# Minibinder edits against a ketosteroid isomerase-like protein

The target is a ketosteroid isomerase-like protein from Alphaproteobacteria.

Target sequence: MMDNHDIEALERRLRAVEDRLSIYNLISAYGPAVDACSIENNAELWTEDSVYKVGGLGEYVGHQGLRDMIEGPFHQDVTNGGSGHVLSLPHVHLDGDRAVATNYAKLFAHRDGVFTLRRLVVSRWELERRDGQWKIRRRTNVLLDGSPEGKALLARTPEGLDASNT

Starting minibinder sequence: GKARAKLLLKMYAQVLARMDPALKPAFTKRFFELFNRFVDALNNPASSEAEIKKTDHAASDYVWEQAYKQ

Predicted starting complex, target first:
């Protein structure tokens, strides 16, 4: 026989599972949106006050910044021949209405019949539930080119933002 | 062709705008060495399609490399 405490505990567990699946779906939608150059589909993934640090290509703020990125010359250069922003399954740390995730992001490009890996980065995602929907608040990319910064981000699991949680 | 040259110049300008001032002269010099080879290939009737693409890719790859170092 389940009492109110048991029901509340199950609901919390179910919500945590649902939230994690929603976050997986949210992050997985990024590649298709930007590879299709869909400004609207990409903007829907992010909060209005979002910050996207692309790593070397600048920082894009808010939905206007995301439009600027898609319309920008680097994005046009890579997508004109065909591209795939292929993201790995994210490692997620969920904390109520906030979450942090890390994954690999790979940019494949097609040029004149040849498919190449153009960039390999580690991405750190800061996510928030707003109005019942998970959205990207901040994303930071670091190129995996052997630099200490890339290795440090890889070593800092999602729990790293909560490192003071002892 | 012409559209491609404009795109390369926009990429160059974006990198230049956020680049450390001390690095700008070397970046500009090398970019235009590569870019001018591309423009020369475009304007030369004897250029093969492969030569035009090779010079385009050299300029593009250099700008991508420099963008990430910033």
């Amino acid at each position: 026989m389940m009492d109110n405490h048991d029901i509340e505990a199950l609901e919390r567990r179910l919500r945590a599972v649902e939230d994690r699946l929603s976050i997986y779906n949210l992050i997985s939608a990024y590649g298709p949106a930007v590879d299709a150059c869909s400004i609207e589909n990409n903007a829907e993934l992010w909060t209005e006050d979002s910050v996207y640090k692309v790593g070397g290509l600048g920082e894009y703020v808010g939905h206007q910044g995301l439009r600027d990125m898609i319309e920008g010359p680097f994005h046009q250069d890579v997508t004109n021949g065909g591209s795939g922003h292929v993201l790995s399954l994210p490692h997620v740390h969920l904390d109520g209405d906030r979450a942090v995730a890390t994954n690999y992001a790979k940019l494949f490009a097609h040029r004149d019949g040849v498919f190449t890996l153009r960039r390999l980065v580690v991405s750190r995602w800061e996510l928030e539930r707003r109005d019942g929907q998970w959205k990207i608040r901040r994303r930071t990319n670091v190129l995996l080119d052997g630099s200490p910064e890339g290795k440090a981000l890889l070593a800092r699991t999602p729990e790293g933002l909560d490192a003071s949680n002892t | 062709g012409k559209a491609r040259a404009k795109l390369l110049l926009k990429m160059y300008a974006q990198v230049l705008a956020r680049m450390d001032p001390a690095l700008k002269p070397a970046f500009t010099k090398r970019f235009f060495e590569l870019f001018n080879r591309f423009v020369d290939a475009l304007n030369n009737p004897a250029s093969s399609e492969a030569e035009i693409k090779k010079t385009d890719h050299a300029a593009s790859d250099y700008v991508w490399e420099q963008a990430y170092k910033q």

All structures and binding effects described here are computed, and only experiments could confirm them.

## Round 1: M11F and Q14F

Together, M11F and Q14F in binder helix 1 are predicted to be strongly deleterious relative to the starting design, which remains the template for further edits. In the template, Met11 lies against target Pro73, Phe74 and Asp77, while Gln14 touches target Phe74 and hydrogen-bonds to Tyr60 and the Leu57 backbone. The variant has no reliable bound structure. Phenylalanine cannot make those hydrogen bonds and may crowd the site, but the edits' effects cannot be separated.

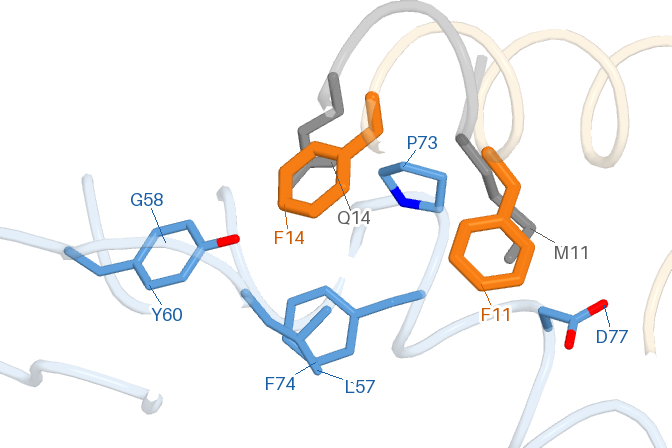
M11F and Q14F near target Leu57, Tyr60, Pro73, Phe74 and Asp77, with old side chains gray, new ones orange and target residues blue. The close-ups each come from a single predicted structure, whose polar contacts are dashed; the description keeps to bonds found in a majority of the models.

## Round 2: D61Y

D61Y, in binder helix 3, is predicted to diminish binding and is not kept. Asp61 forms salt bridges with Arg111 and Arg118 on the target's strands, whereas tyrosine only rests against Arg118. Binder Arg4 also comes close to the like-charged target Arg111, and binder Trp64 loses contact with target Leu57. Aromatic packing seems a poor substitute for a negative charge here.

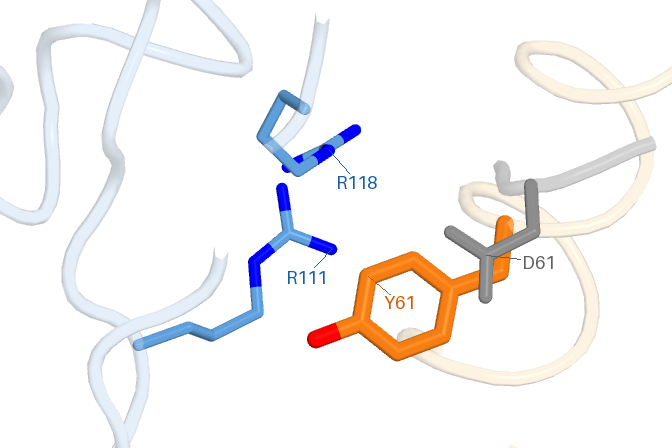
D61Y beside target Arg111 and Arg118.

## Round 3: Q14H and H57D

Combining Q14H with H57D in helix 3 is predicted to be deleterious, so the template stands. Binder His14 still touches target Phe74 but lacks glutamine's hydrogen bonds. Binder His57 lies against target Arg111 and hydrogen-bonds to Asp112; the aspartate instead pairs with Arg111.

The salt bridges from binder Lys53 to target Asp112 and binder Asp61 to target Arg111 disappear, and binder Arg4 approaches Arg111. The new acid may displace existing charge pairs rather than add to them.

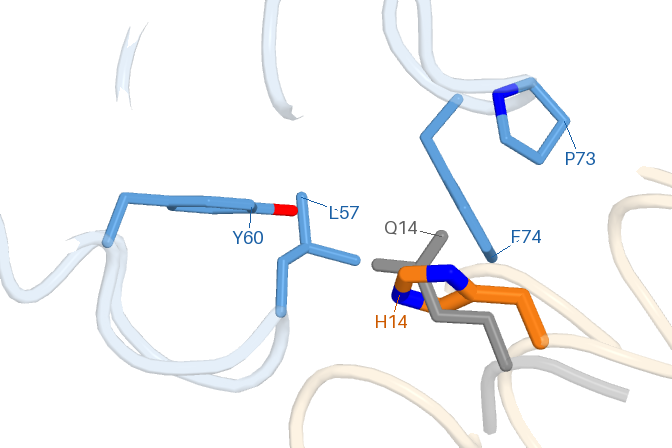
Q14H with target Leu57, Tyr60, Pro73 and Phe74.

## Round 4: M11V and S60M

The pair M11V and S60M is predicted to diminish binding sharply and is discarded. Binder Ser60, in helix 3, only grazes target Asp77, Arg111 and Arg118, and the variant cannot be placed on the target with confidence. Valine may be too short to replace Met11 against the target helix, or methionine may suit the charged surroundings of position 60 poorly.

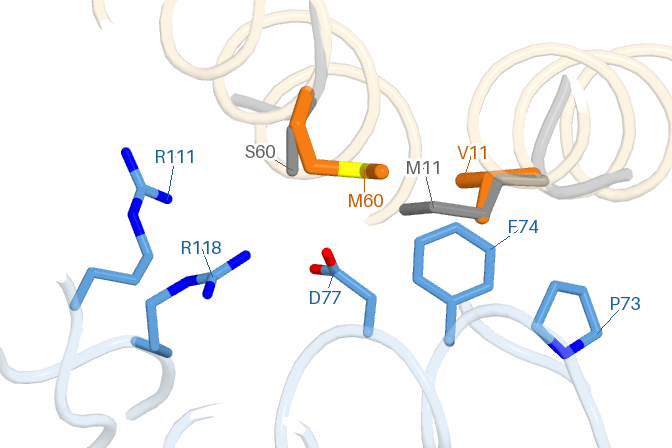
M11V and S60M among target Pro73, Phe74, Asp77, Arg111 and Arg118.

## Round 5: Y68R

Y68R, near the end of helix 3, is predicted to be neutral and is not adopted. Tyr68 rests on target Arg119 and Leu143, and arginine retains only Leu143. Binder Trp64 also loses target Leu57. That these losses cost so little suggests that position 68 does not need an aromatic ring.

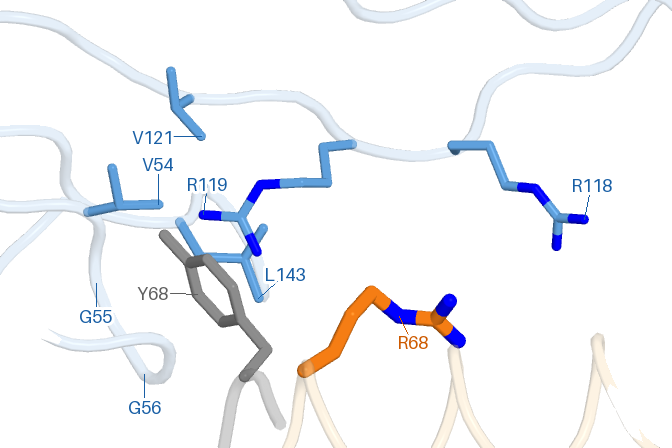
Y68R near target Arg118, Arg119 and Leu143.

## Round 6: D61P

For D61P, the predicted effect is strongly deleterious, and the template keeps Asp61. No dependable complex emerges. Proline removes the charge that pairs with target Arg111 and Arg118, and it lacks the backbone amide hydrogen needed within a helix. Distortion of helix 3 could explain why it fares worse than tyrosine.

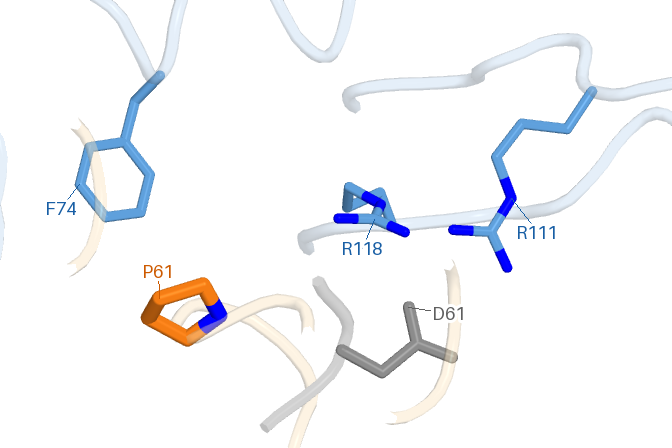
D61P laid onto the template's pose, with target Phe74, Arg111 and Arg118.

## Round 7: M11L

Although chemically conservative, M11L is predicted to diminish binding greatly and is dropped. Leucine touches the same target residues as methionine: Pro73, Phe74 and Asp77. In helix 3, however, binder Asp61 loses its salt bridge to target Arg118, and binder Val63 leaves target Phe74. A branched side chain may seat the binder differently from flexible methionine, though the contacts do not fully explain so large an effect.

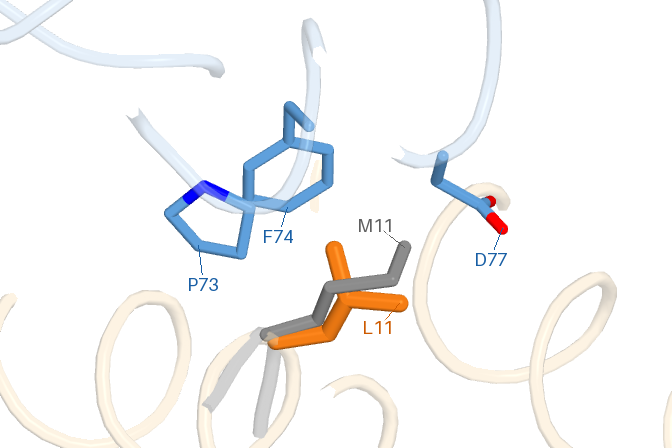
M11L against target Pro73, Phe74 and Asp77.

## Round 8: Q14H and K53R

Q14H with K53R in helix 3 is predicted to be neutral, leaving the template unchanged. Here binder His14 keeps the target Phe74 contact and the hydrogen bond to the Leu57 backbone, but not that to Tyr60. Binder Arg53 touches target Asp112 without lysine's salt bridge, and binder Arg18 loses target Leu57. Histidine 14 is tolerated in this pairing, which points tentatively to H57D as the liability in round 3.

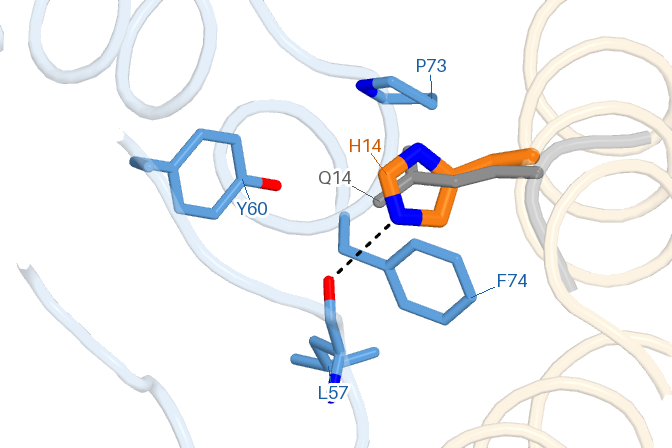
Q14H beside target Leu57, Tyr60, Pro73 and Phe74.

## Round 9: K53L and D61H

Binding is predicted to diminish with K53L and D61H, and neither is retained. Binder Leu53 merely brushes target Asp112, and His61 finds no stable partner, so the original salt bridges at both positions vanish. Binder His57 loses target Arg111 and its hydrogen bond to Asp112, while binder Gln14 loses its bond to target Tyr60. Binder Asp56 now pairs with target Arg111, apparently without compensating, and binder Arg4 again nears that arginine.

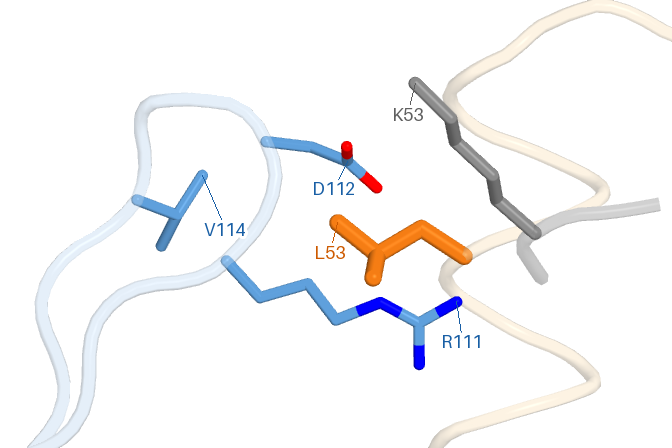
K53L near target Arg111, Asp112 and Val114.

## Round 10: V63L

V63L, in helix 3, is predicted to boost binding, and this variant becomes the template. Both valine and leucine lie against target Phe74, so the gain involves no new partner for this residue. Leucine's longer side chain may cover the aromatic ring more fully, and it generally favors a helix more than valine does. Either explanation is an inference.

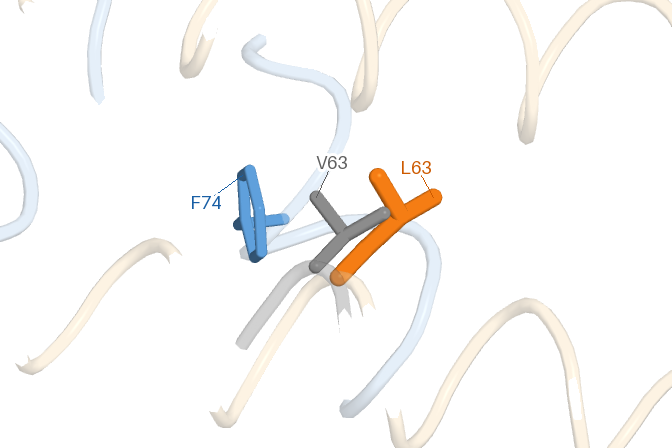
V63L against target Phe74.

## Round 11: W64K and Y68S

Against the new template, W64K with Y68S is predicted to be strongly deleterious and is set aside. Binder Trp64 spans target Leu57, Phe74, Val78 and Arg118 and hydrogen-bonds to Asp77. Binder Tyr68, in this template, adds a hydrogen bond to the target Arg118 backbone to its packing. The variant yields no trustworthy binding mode. Since arginine can replace Tyr68, losing the broad tryptophan ring is the likelier cause, although neither edit is tested alone.

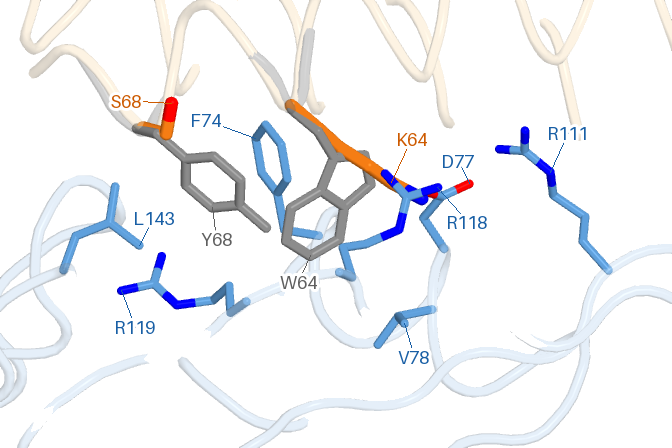
W64K and Y68S laid onto the template's pose, with target Phe74, Asp77, Val78, Arg118, Arg119 and Leu143.

## Round 12: D61H

On its own, D61H is predicted to be deleterious, so Asp61 stays. Histidine makes no lasting target contact in place of the salt bridges to Arg111 and Arg118. Binder Arg4 moves near target Arg111, and a new hydrogen bond from binder Arg18 to the target Gly56 backbone does not offset the loss. Every replacement tried at position 61 removes the negative charge and fares worse, suggesting that the charge matters.

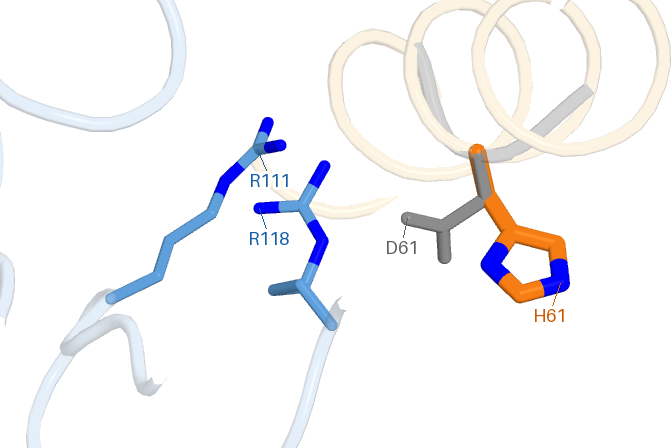
D61H beside target Arg111 and Arg118.

## Round 13: S60R

S60R is predicted to diminish binding and is not carried forward. In the current template, binder Ser60 hydrogen-bonds to target Arg111. Arginine instead presses against target Asp77 and Arg111, bringing its positive charge close to Arg111 and Arg118. Repulsion probably outweighs the added packing, which includes a contact between binder His57 and target Asp112.

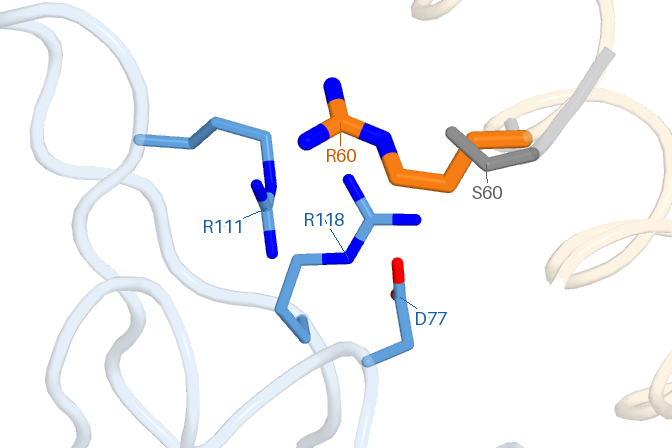
S60R among target Asp77, Arg111 and Arg118.

## Round 14: L7A

The helix 1 edit L7A is predicted to be deleterious, and the template retains leucine. Leu7 lies along the target helix at Pro73, Gln76 and Asp77, whereas alanine only just reaches Pro73. The shorter side chain presumably leaves too much of this surface uncovered.

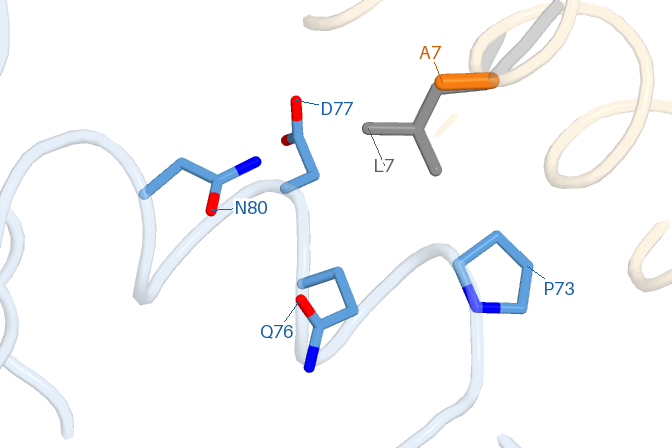
L7A facing target Pro73, Gln76, Asp77 and Asn80.

## Round 15: L7F and A67Q

A large drop in binding is predicted for L7F combined with A67Q in helix 3, and both are discarded. Binder Phe7 keeps leucine's target partners. Binder Ala67 touches target Leu57 and Phe74, while glutamine keeps only Phe74, and binder Trp64 gains target Leu107. These modest changes do not explain the size of the drop. Extra bulk at either position, or polarity beside Phe74, could contribute.

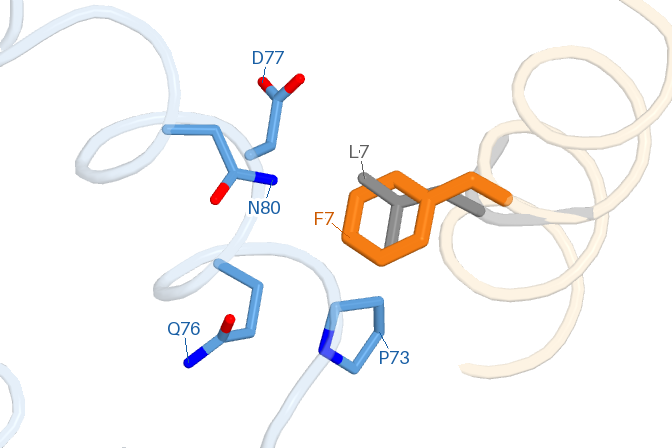
L7F facing target Pro73, Gln76, Asp77 and Asn80.

## Round 16: Y68F

Y68F is predicted to be neutral and does not enter the template. Phenylalanine gives up tyrosine's hydrogen bond to the target Arg118 backbone and its contact with Leu143, settling against Gly55, Leu57 and Arg119. Binder Arg18 gains a hydrogen bond to the target Gly56 backbone, and binder Trp64 reaches target Leu107. The gains and losses appear to balance.

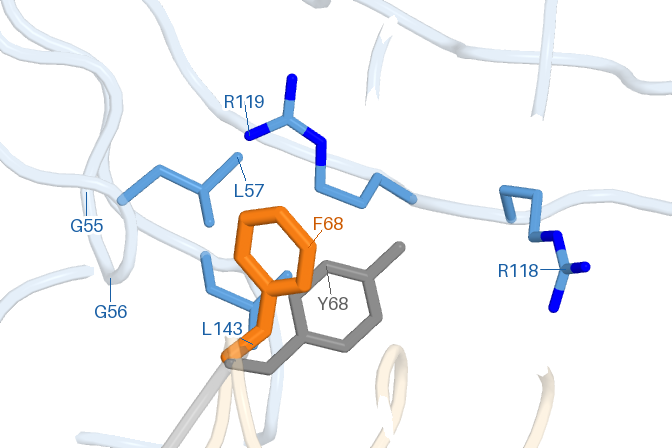
Y68F with target Gly55, Leu57, Arg118, Arg119 and Leu143.

## Round 17: S60T and Y68D

S60T together with Y68D is predicted to be beneficial, and both edits are kept. Binder Thr60 lacks serine's hydrogen bond to target Arg111 and only skims that residue and Asp77. Binder Asp68 loses the backbone hydrogen bond to target Arg118 but forms a salt bridge with Arg119 and still touches Leu143.

Elsewhere, binder His57 gains packing against target Asp112 and binder Trp64 against target Arg119, while binder Ala67 loses target Leu57. The new charge pair is a plausible source of the gain, but neither edit is isolated.

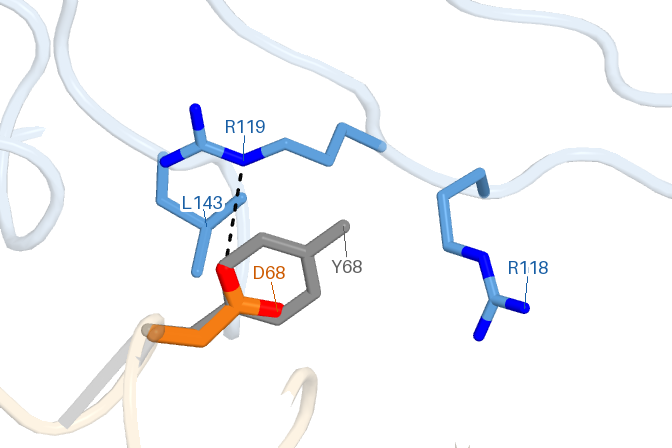
Y68D near target Arg118, Arg119 and Leu143.

## Final design

The best design carries S60T, V63L and Y68D. It is predicted to bind far better than the starting design, with a confidently modelled interface.

Final sequence: GKARAKLLLKMYAQVLARMDPALKPAFTKRFFELFNRFVDALNNPASSEAEIKKTDHAATDYLWEQADKQ

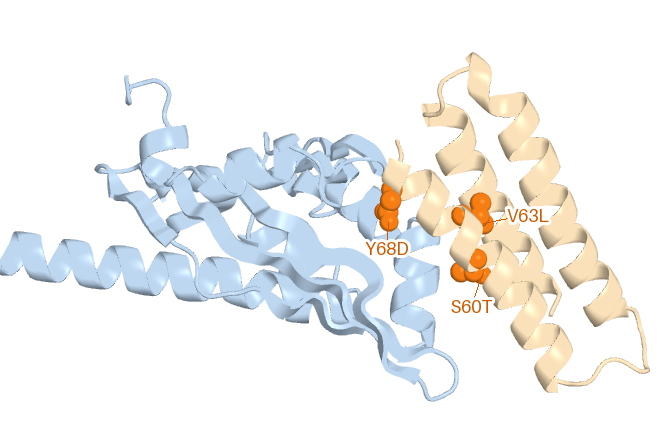
The final complex, with the target pale blue, the binder pale orange and side chains that differ from the start shown as orange spheres.

## What the predictions favor

The predictions favor nonpolar coverage of the target helix around Pro73 and Phe74. Binder Leu7 and Met11 supply it from helix 1, supported by Val15, and Leu63, Trp64 and Ala67 from helix 3. Shape appears to matter: position 7 prefers leucine to alanine, position 11 methionine to leucine, and position 63 leucine to valine. Binder Gln14 adds a hydrogen bond to the target Leu57 backbone.

Around this patch, the models favor complementary charges. Binder Asp61 pairs with target Arg111 and Arg118, and binder Arg4 with target Asp77. Binder Lys53 and His57 engage target Asp112. Position 68 tolerates varied side chains, and an aspartate facing target Arg119 does well alongside a small, uncharged threonine at binder position 60.

The changes to avoid are removing the acid at binder position 61, particularly for proline, placing a positive charge at 60, shortening Leu7 and replacing Met11. Replacing Trp64, putting an acid at 57, and enlarging positions 7 or 67 also look unfavorable, though that evidence comes only from combined edits.